# Mutating a minibinder against glutaredoxin-related protein 5

The target is mitochondrial glutaredoxin-related protein 5.

Target sequence: MNSVFRSTARCLRSATWQYKTAHKNGELSVGRARLMCSSAGQKNLEEMVKKDKVVVFMKGTPAQPMCGFSNAVVQILRMHGVDNYASYNVLDDQDVRQGIKTFSNWPTIPQVFFNGEFVGGCDILLQMHQSGDLVEELQKLGIRSALLDQEKESK

Starting binder sequence: PSLQIRYDMSMFVLYLEYGEDIVRKVEASSSARRRMRRIAKDVDDDDMSEAERQMGELVRELNQ

This is the structural model for those sequences.
Amino acid sequence: MNSVFRSTARCLRSATWQYKTAHKNGELSVGRARLMCSSAGQKNLEEMVKKDKVVVFMKGTPAQPMCGFSNAVVQILRMHGVDNYASYNVLDDQDVRQGIKTFSNWPTIPQVFFNGEFVGGCDILLQMHQSGDLVEELQKLGIRSALLDQEKESK
Amino acid sequence: PSLQIRYDMSMFVLYLEYGEDIVRKVEASSSARRRMRRIAKDVDDDDMSEAERQMGELVRELNQ
Repeated sequence: MNSVFRSTARCLRSATWQYKTAHKNGELSVGRARLMCSSAGQKNLEEMVKKDKVVVFMKGTPAQPMCGFSNAVVQILRMHGVDNYASYNVLDDQDVRQGIKTFSNWPTIPQVFFNGEFVGGCDILLQMHQSGDLVEELQKLGIRSALLDQEKESK
Repeated sequence: PSLQIRYDMSMFVLYLEYGEDIVRKVEASSSARRRMRRIAKDVDDDDMSEAERQMGELVRELNQ
């Protein structure tokens, strides 16, 4: 049946990468170098992630994904009938590619945002799809998943 | 990501590229599963192209 796609180990531990500020070593104004993106760069990313209810940062485009992981995200969204979303091809803009990783605190592409909130990459989206949680998250956005029109076989 | 997560993602890519029948053949063969784990372990977080090439080689062997 569906055992191929089962993921029984739900290890969605928040990887709490806590940034320890080194306040003790010369915290009197010695080089507290945060990532010093320009404020225009930060504001631009904030606008980009809020561009649409669903926003995807990926390698390539939804029509021509350039990476299997990016294609997987596109195909999962397509399975749910989500074809109208904003996407940004990070191969076209290195500042966006680096900036979105810092913005989300997530080291890989693709990255998916719902209503400006980081959801995850390919791994998280796949897990949400397999568990049925993605249907609920799309419903929170006001998006009806096409999978609801394909009811489970109840004959 | 853990090796299990990398494996699951790689198997989903295999499914998208080659369909369910190939996935079933891989899951039914312990040697094919081991090879997919090796492919998944070596996948570059930002680049699937070598992994996809190695998947193609595996598929050709399974279809012999």

All structures and binding outcomes here are computational predictions, and none comes from an experiment.

1. Binder F12, on helix 1, rests against target F5, A72, I76, M79 and L126. Would you predict F12W to make a stronger or weaker binder? Weaker, so the starting design remains the parent sequence, the best so far and the basis for the next candidate. This candidate has no reliable placement on the target. Tryptophan may be too bulky for this hydrophobic patch.

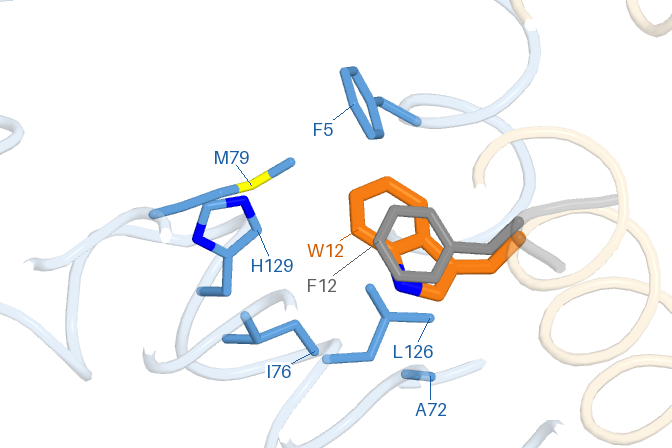
F12W is shown with the old side chain in gray, the new one in orange, and target F5, A72, I76, M79, L126 and H129 in blue. Each close-up shows one of several predicted models, with close polar atoms joined by dashes; the text goes by what most predictions agree on, which may be fewer bonds.

2. F12M puts a flexible side chain in place of the binder ring on that same patch. Does predicted binding improve over the parent sequence? No, it declines, and the pose becomes uncertain. Methionine is hydrophobic too, which suggests that the patch also needs the flat, rigid shape of phenylalanine.

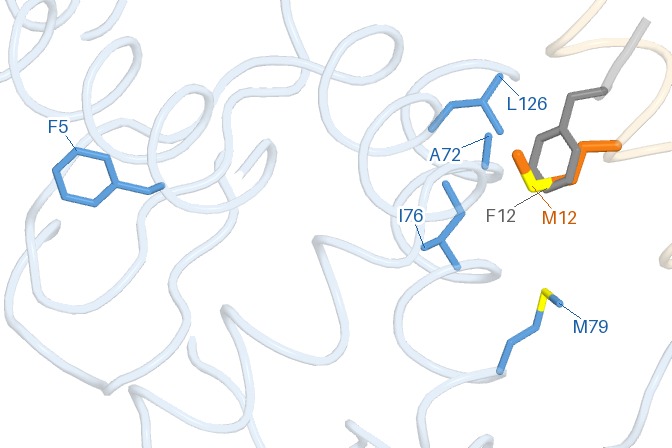
F12M is shown with target F5, A72, I76, M79 and L126.

3. In the binder's loop, D46 forms salt bridges with target R97 and K101 and a backbone hydrogen bond to target K59, which binder D47 only grazes. What is the expected affinity change for D46A with D47P? A decrease. No dependable pose emerges. Removing negative charge beside a basic patch is a likely cause, though proline may also distort the loop, and the two mutations cannot be judged separately.

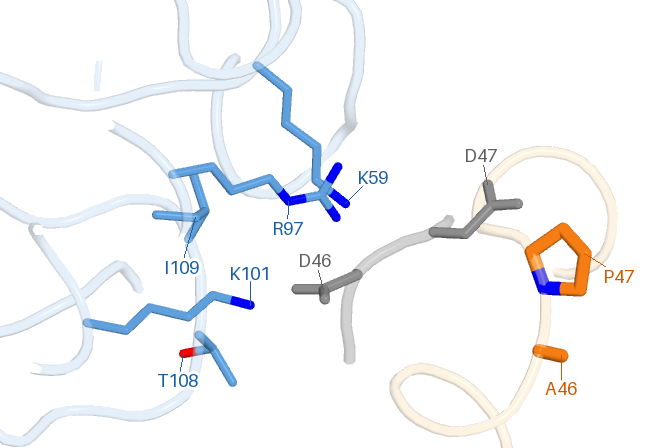
D46A and D47P are laid onto the parent's pose beside target K59, R97 and K101.

4. Binder V13, on helix 1, lies against target G68. With V13H, would you expect stronger or weaker binding? Weaker. The candidate cannot be placed with confidence. Glycine lets a neighbor come close to the target's backbone, probably leaving little room for a larger, polar ring.

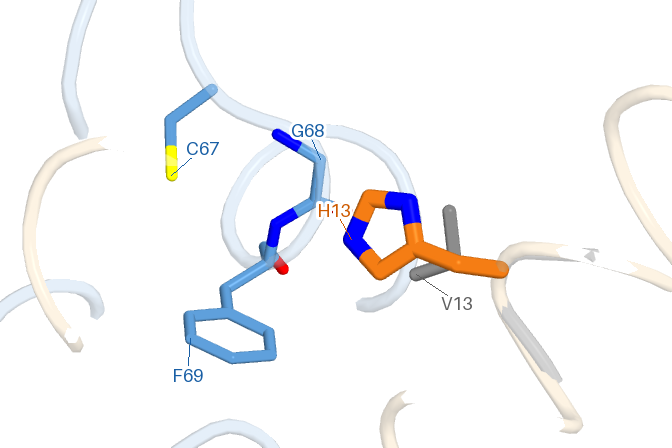
V13H is laid onto the parent's pose beside target C67, G68 and F69.

5. Binder V43, on helix 3, touches target F69. Compared with the parent sequence, does V43L improve predicted binding? No, binding declines, and no clear pose is found. Leucine keeps the hydrophobic character but is longer and branches differently, so this contact may depend on valine's shape.

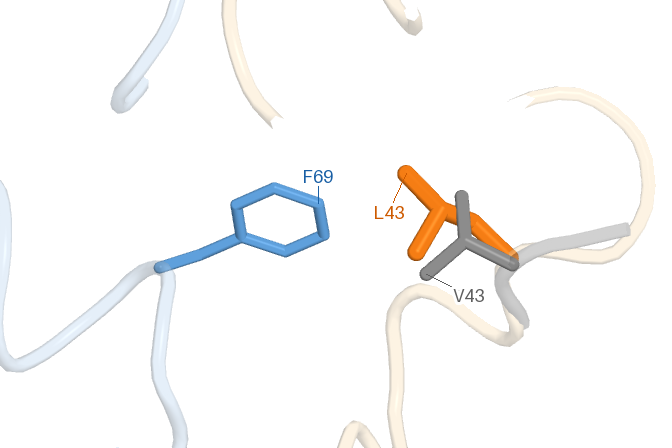
V43L is shown with target F69.

6. Binder D44, on helix 3, has no steady contact with the target. What affinity change is expected for D44L? A large increase, and this candidate becomes the parent sequence. L44 settles against target T108 and the pose shifts. Binder E17 now touches target G68, and binder D47 gains a backbone hydrogen bond to target K59 and a salt bridge with target R97, while binder M48 leaves target C67. The benefit probably comes both from the new nonpolar contact and from reseating the acidic loop on the basic patch.

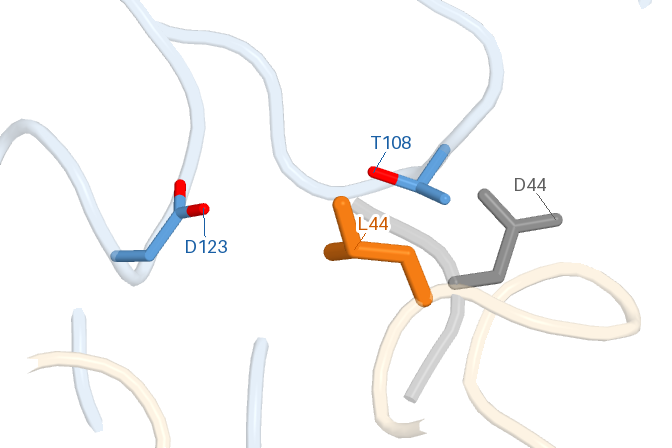
D44L is shown with target T108 and D123, with the old binder laid onto the new pose.

7. Binder P1, at the start of the chain, touches target D123, and binder L44 touches target T108. Would P1K with L44W give stronger or weaker predicted binding? Weaker. K1 finds no steady partner, and W44 lies against target F69, C122 and D123 instead of T108. Binder R6 gains a salt bridge with target D123, binder S49 hydrogen-bonds to target K59, and binder M9 trades target D123 for A72. However, binder V43 loses target F69, and binder D47 loses target T108. Tryptophan may crowd out a better arrangement, though P1K could share the blame.

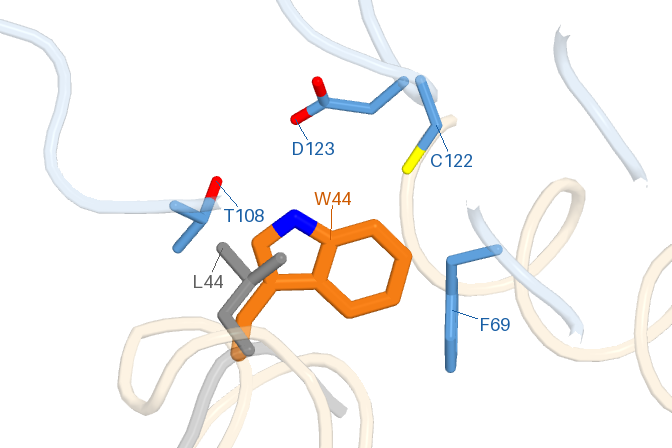
L44W is shown with target F69, T108, C122 and D123.

8. Binder S10, on helix 1, makes no consistent target contact. Is S10V predicted to bind better than the parent sequence? No, far worse. V10 reaches target F69 and binder D46 gains a salt bridge with target K101, but binder L44 and D47 both lose target T108. The added contacts seem to come at the expense of more useful ones.

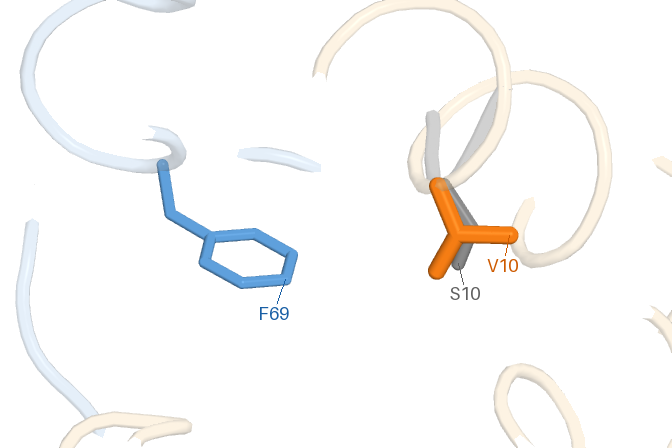
S10V is shown with target F69, with the old binder laid onto the new pose.

9. Binder V43 sits against target F69 in the current parent sequence too. What is the expected affinity change for V43A? A large decrease. A43 still touches F69, but binder D47 loses its contact with target T108 and its hydrogen bond to the backbone of target I109. Since leucine also fared worse in the starting design, valine may be the size that best positions the nearby loop.

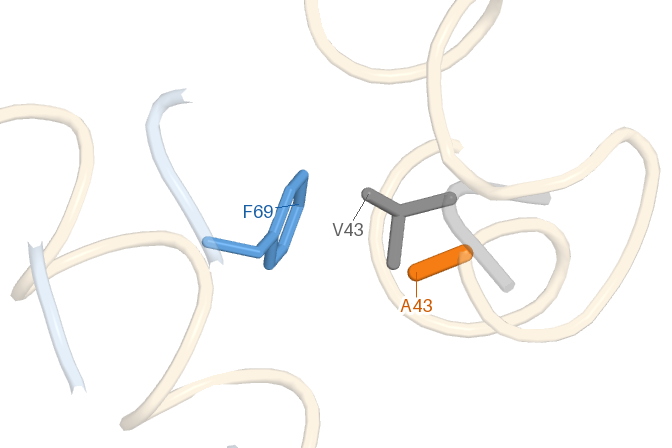
V43A is shown with target F69.

10. Binder E17, on helix 1, touches target G68 and hydrogen-bonds to target N71. Would you predict a stronger or weaker binder from E17H? Much weaker, with no trustworthy pose. Histidine's rigid ring may be unable to reproduce glutamate's reach and hydrogen-bond geometry.

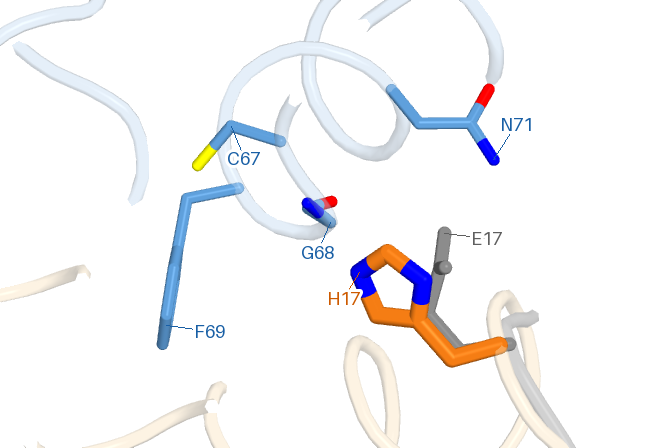
E17H is laid onto the parent's pose beside target C67, G68, F69 and N71.

11. Binder F12 now rests on target A72, I76 and M79. Does F12Y improve predicted binding over the parent sequence? No, it declines sharply. Y12 touches the same residues, but the pose shifts and binder A51 loses target F69. These contacts do little to explain so large a drop. One possibility is that the added hydroxyl is costly to bury in a hydrophobic patch.

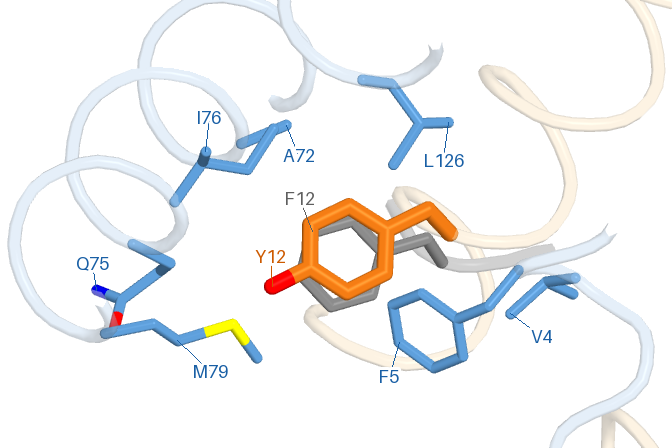
F12Y is shown with target residues including A72, I76, M79 and L126.

12. Binder D47 forms salt bridges with target K59, R97 and K101 and lies against target T108 and I109. It also hydrogen-bonds to the backbone of I109 and, through its own backbone, to K59. What affinity change would you expect from D47Y? A large decrease. The candidate has no well-defined placement. A bulky, neutral ring cannot form those salt bridges, which probably leaves the loop unanchored.

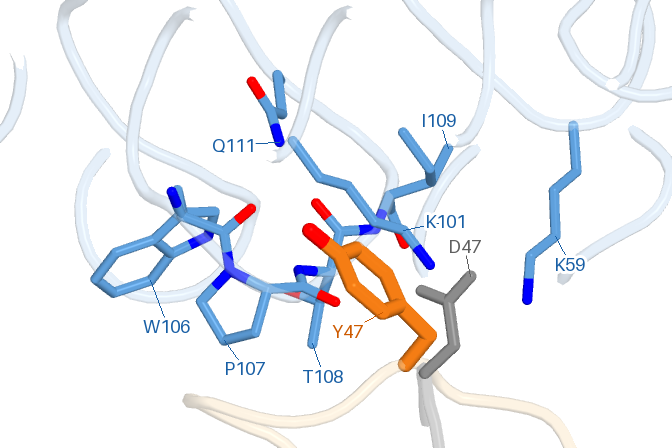
D47Y is laid onto the parent's pose beside target K59, K101, T108 and I109.

13. Next to binder D47 on the basic patch, binder M48 touches target F69 and T108. Would D47P with M48A make predicted binding stronger or weaker? Much weaker, and the pose is unresolved. The pair removes a charge, restricts the backbone and trims a hydrophobic side chain, any of which could contribute.

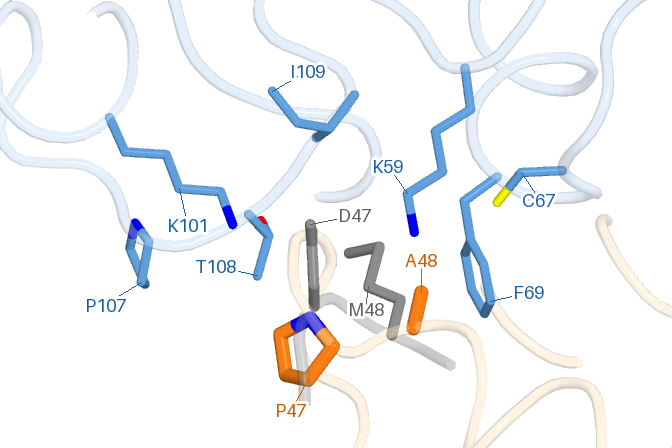
D47P and M48A are laid onto the parent's pose beside target K59, F69, K101 and T108.

14. D47S with M48L makes milder changes to the same binder residues, which face the target's basic patch and its F69 and T108. Is predicted binding better than for the parent sequence? No, it falls steeply, again without a reliable pose. Serine can hydrogen-bond but has no charge, which fits a need for aspartate here, although leucine's share in the result is unknown.

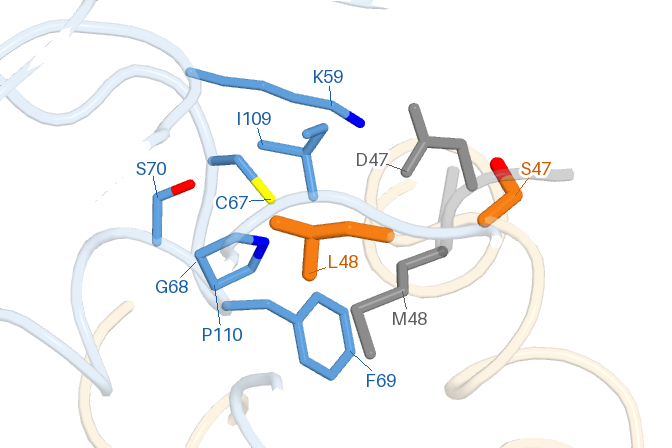
D47S and M48L are laid onto the parent's pose beside target K59, F69 and I109.

15. Binder E17 contacts target G68 and N71, while binder E52, on helix 4, touches target C67 and F69 and hydrogen-bonds to the backbone of G68. What is the expected affinity change for E17Q with E52Y? A large decrease. No convincing pose is found. Tyrosine may be too large to keep the backbone hydrogen bond, or position 17 may need its charge, but this candidate cannot distinguish the two.

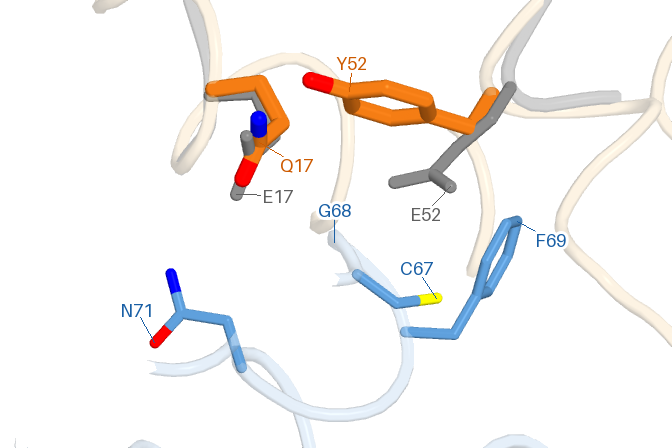
E17Q and E52Y are laid onto the parent's pose beside target C67, G68, F69 and N71.

16. Binder V13 lies against target G68 and F69 in the parent sequence. Would you expect V13D to bind more strongly or more weakly? Much more weakly, and its placement is uncertain. Burying a charge here is probably costly. Together with the histidine result, this suggests a site suited to a small nonpolar side chain.

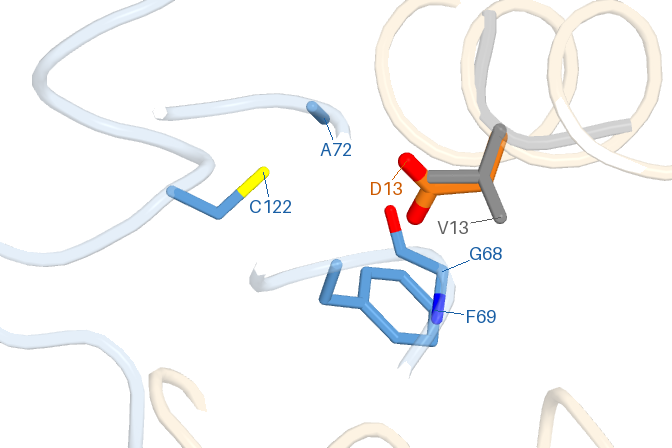
V13D is laid onto the parent's pose beside target G68, F69, A72 and C122.

17. Binder I5, on helix 1, touches target L126 and Q127, and binder V43 touches target F69. Does I5L with V43A improve on the parent sequence's predicted binding? No, binding declines greatly. L5 contacts target D123 and Q127, while A43 has no steady partner. Binder S49 gains a hydrogen bond to target K59, and binder D47 loses target T108. V43A alone already causes a large drop, so I5L evidently fails to rescue it, but its own effect is unclear.

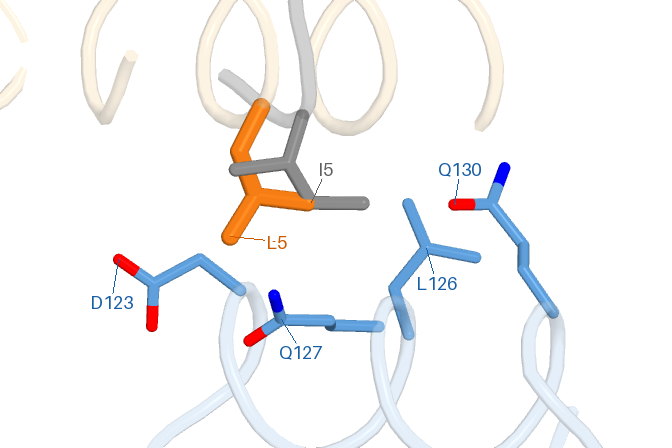
I5L is shown with target D123, L126, Q127 and Q130.

18. Binder K41, on helix 3, has no steady target contact, and binder M48 touches target F69 and T108. What affinity change is expected for K41R with M48Y? An increase, and both mutations enter the parent sequence. R41 likewise has no steady partner. Y48 keeps methionine's contacts and adds target I109, while binder A51 loses target F69. The broader aromatic ring plausibly covers this surface better, though neither mutation is tested alone.

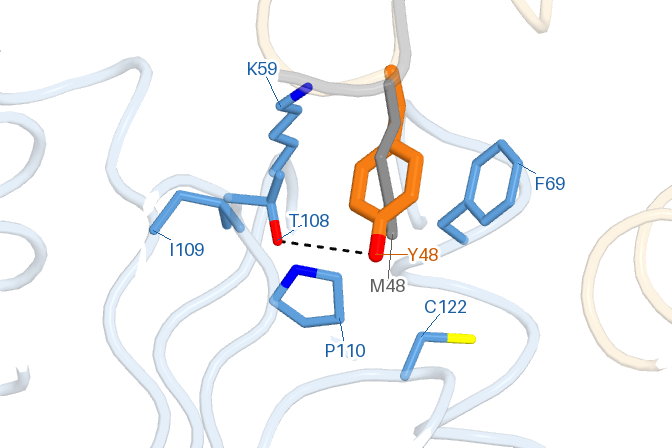
M48Y is shown with target residues including F69, T108 and I109.

The best design overall carries K41R, D44L and M48Y. It is predicted to bind far better than the starting design, and its interface is modelled with confidence.

Final binder sequence: PSLQIRYDMSMFVLYLEYGEDIVRKVEASSSARRRMRRIARDVLDDDYSEAERQMGELVRELNQ

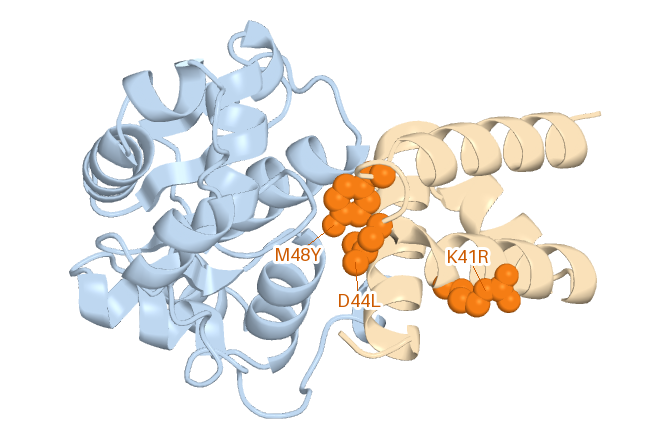
The final complex is shown with the target in pale blue, the binder in pale orange, and the side chains that differ from the start as orange spheres.

The predictions favor a binder with a closely fitted hydrophobic face on helix 1. Phenylalanine at position 12 suits target A72, I76, M79 and L126 better than tryptophan, methionine or tyrosine does, and a small nonpolar valine at 13 suits target G68 and F69. Binder I5, M9 and L16 extend this face, though none is varied alone. Glutamate is favored at binder position 17, beside target G68. Binder E52 hydrogen-bonds to that glycine's backbone and also seems worth keeping, although it is changed only as part of a pair.

On helix 3 and the following loop, the predictions favor valine at 43 against target F69, leucine at 44 against target T108, and aspartate at 47 against target K59, R97 and K101. Tyrosine at 48, introduced along with arginine at 41, covers target F69, T108 and I109. The predictions argue against removing the charge at binder position 47, putting polar residues at 13, resizing 12 or 43, and adding contacts that draw positions 44 and 47 away from target T108.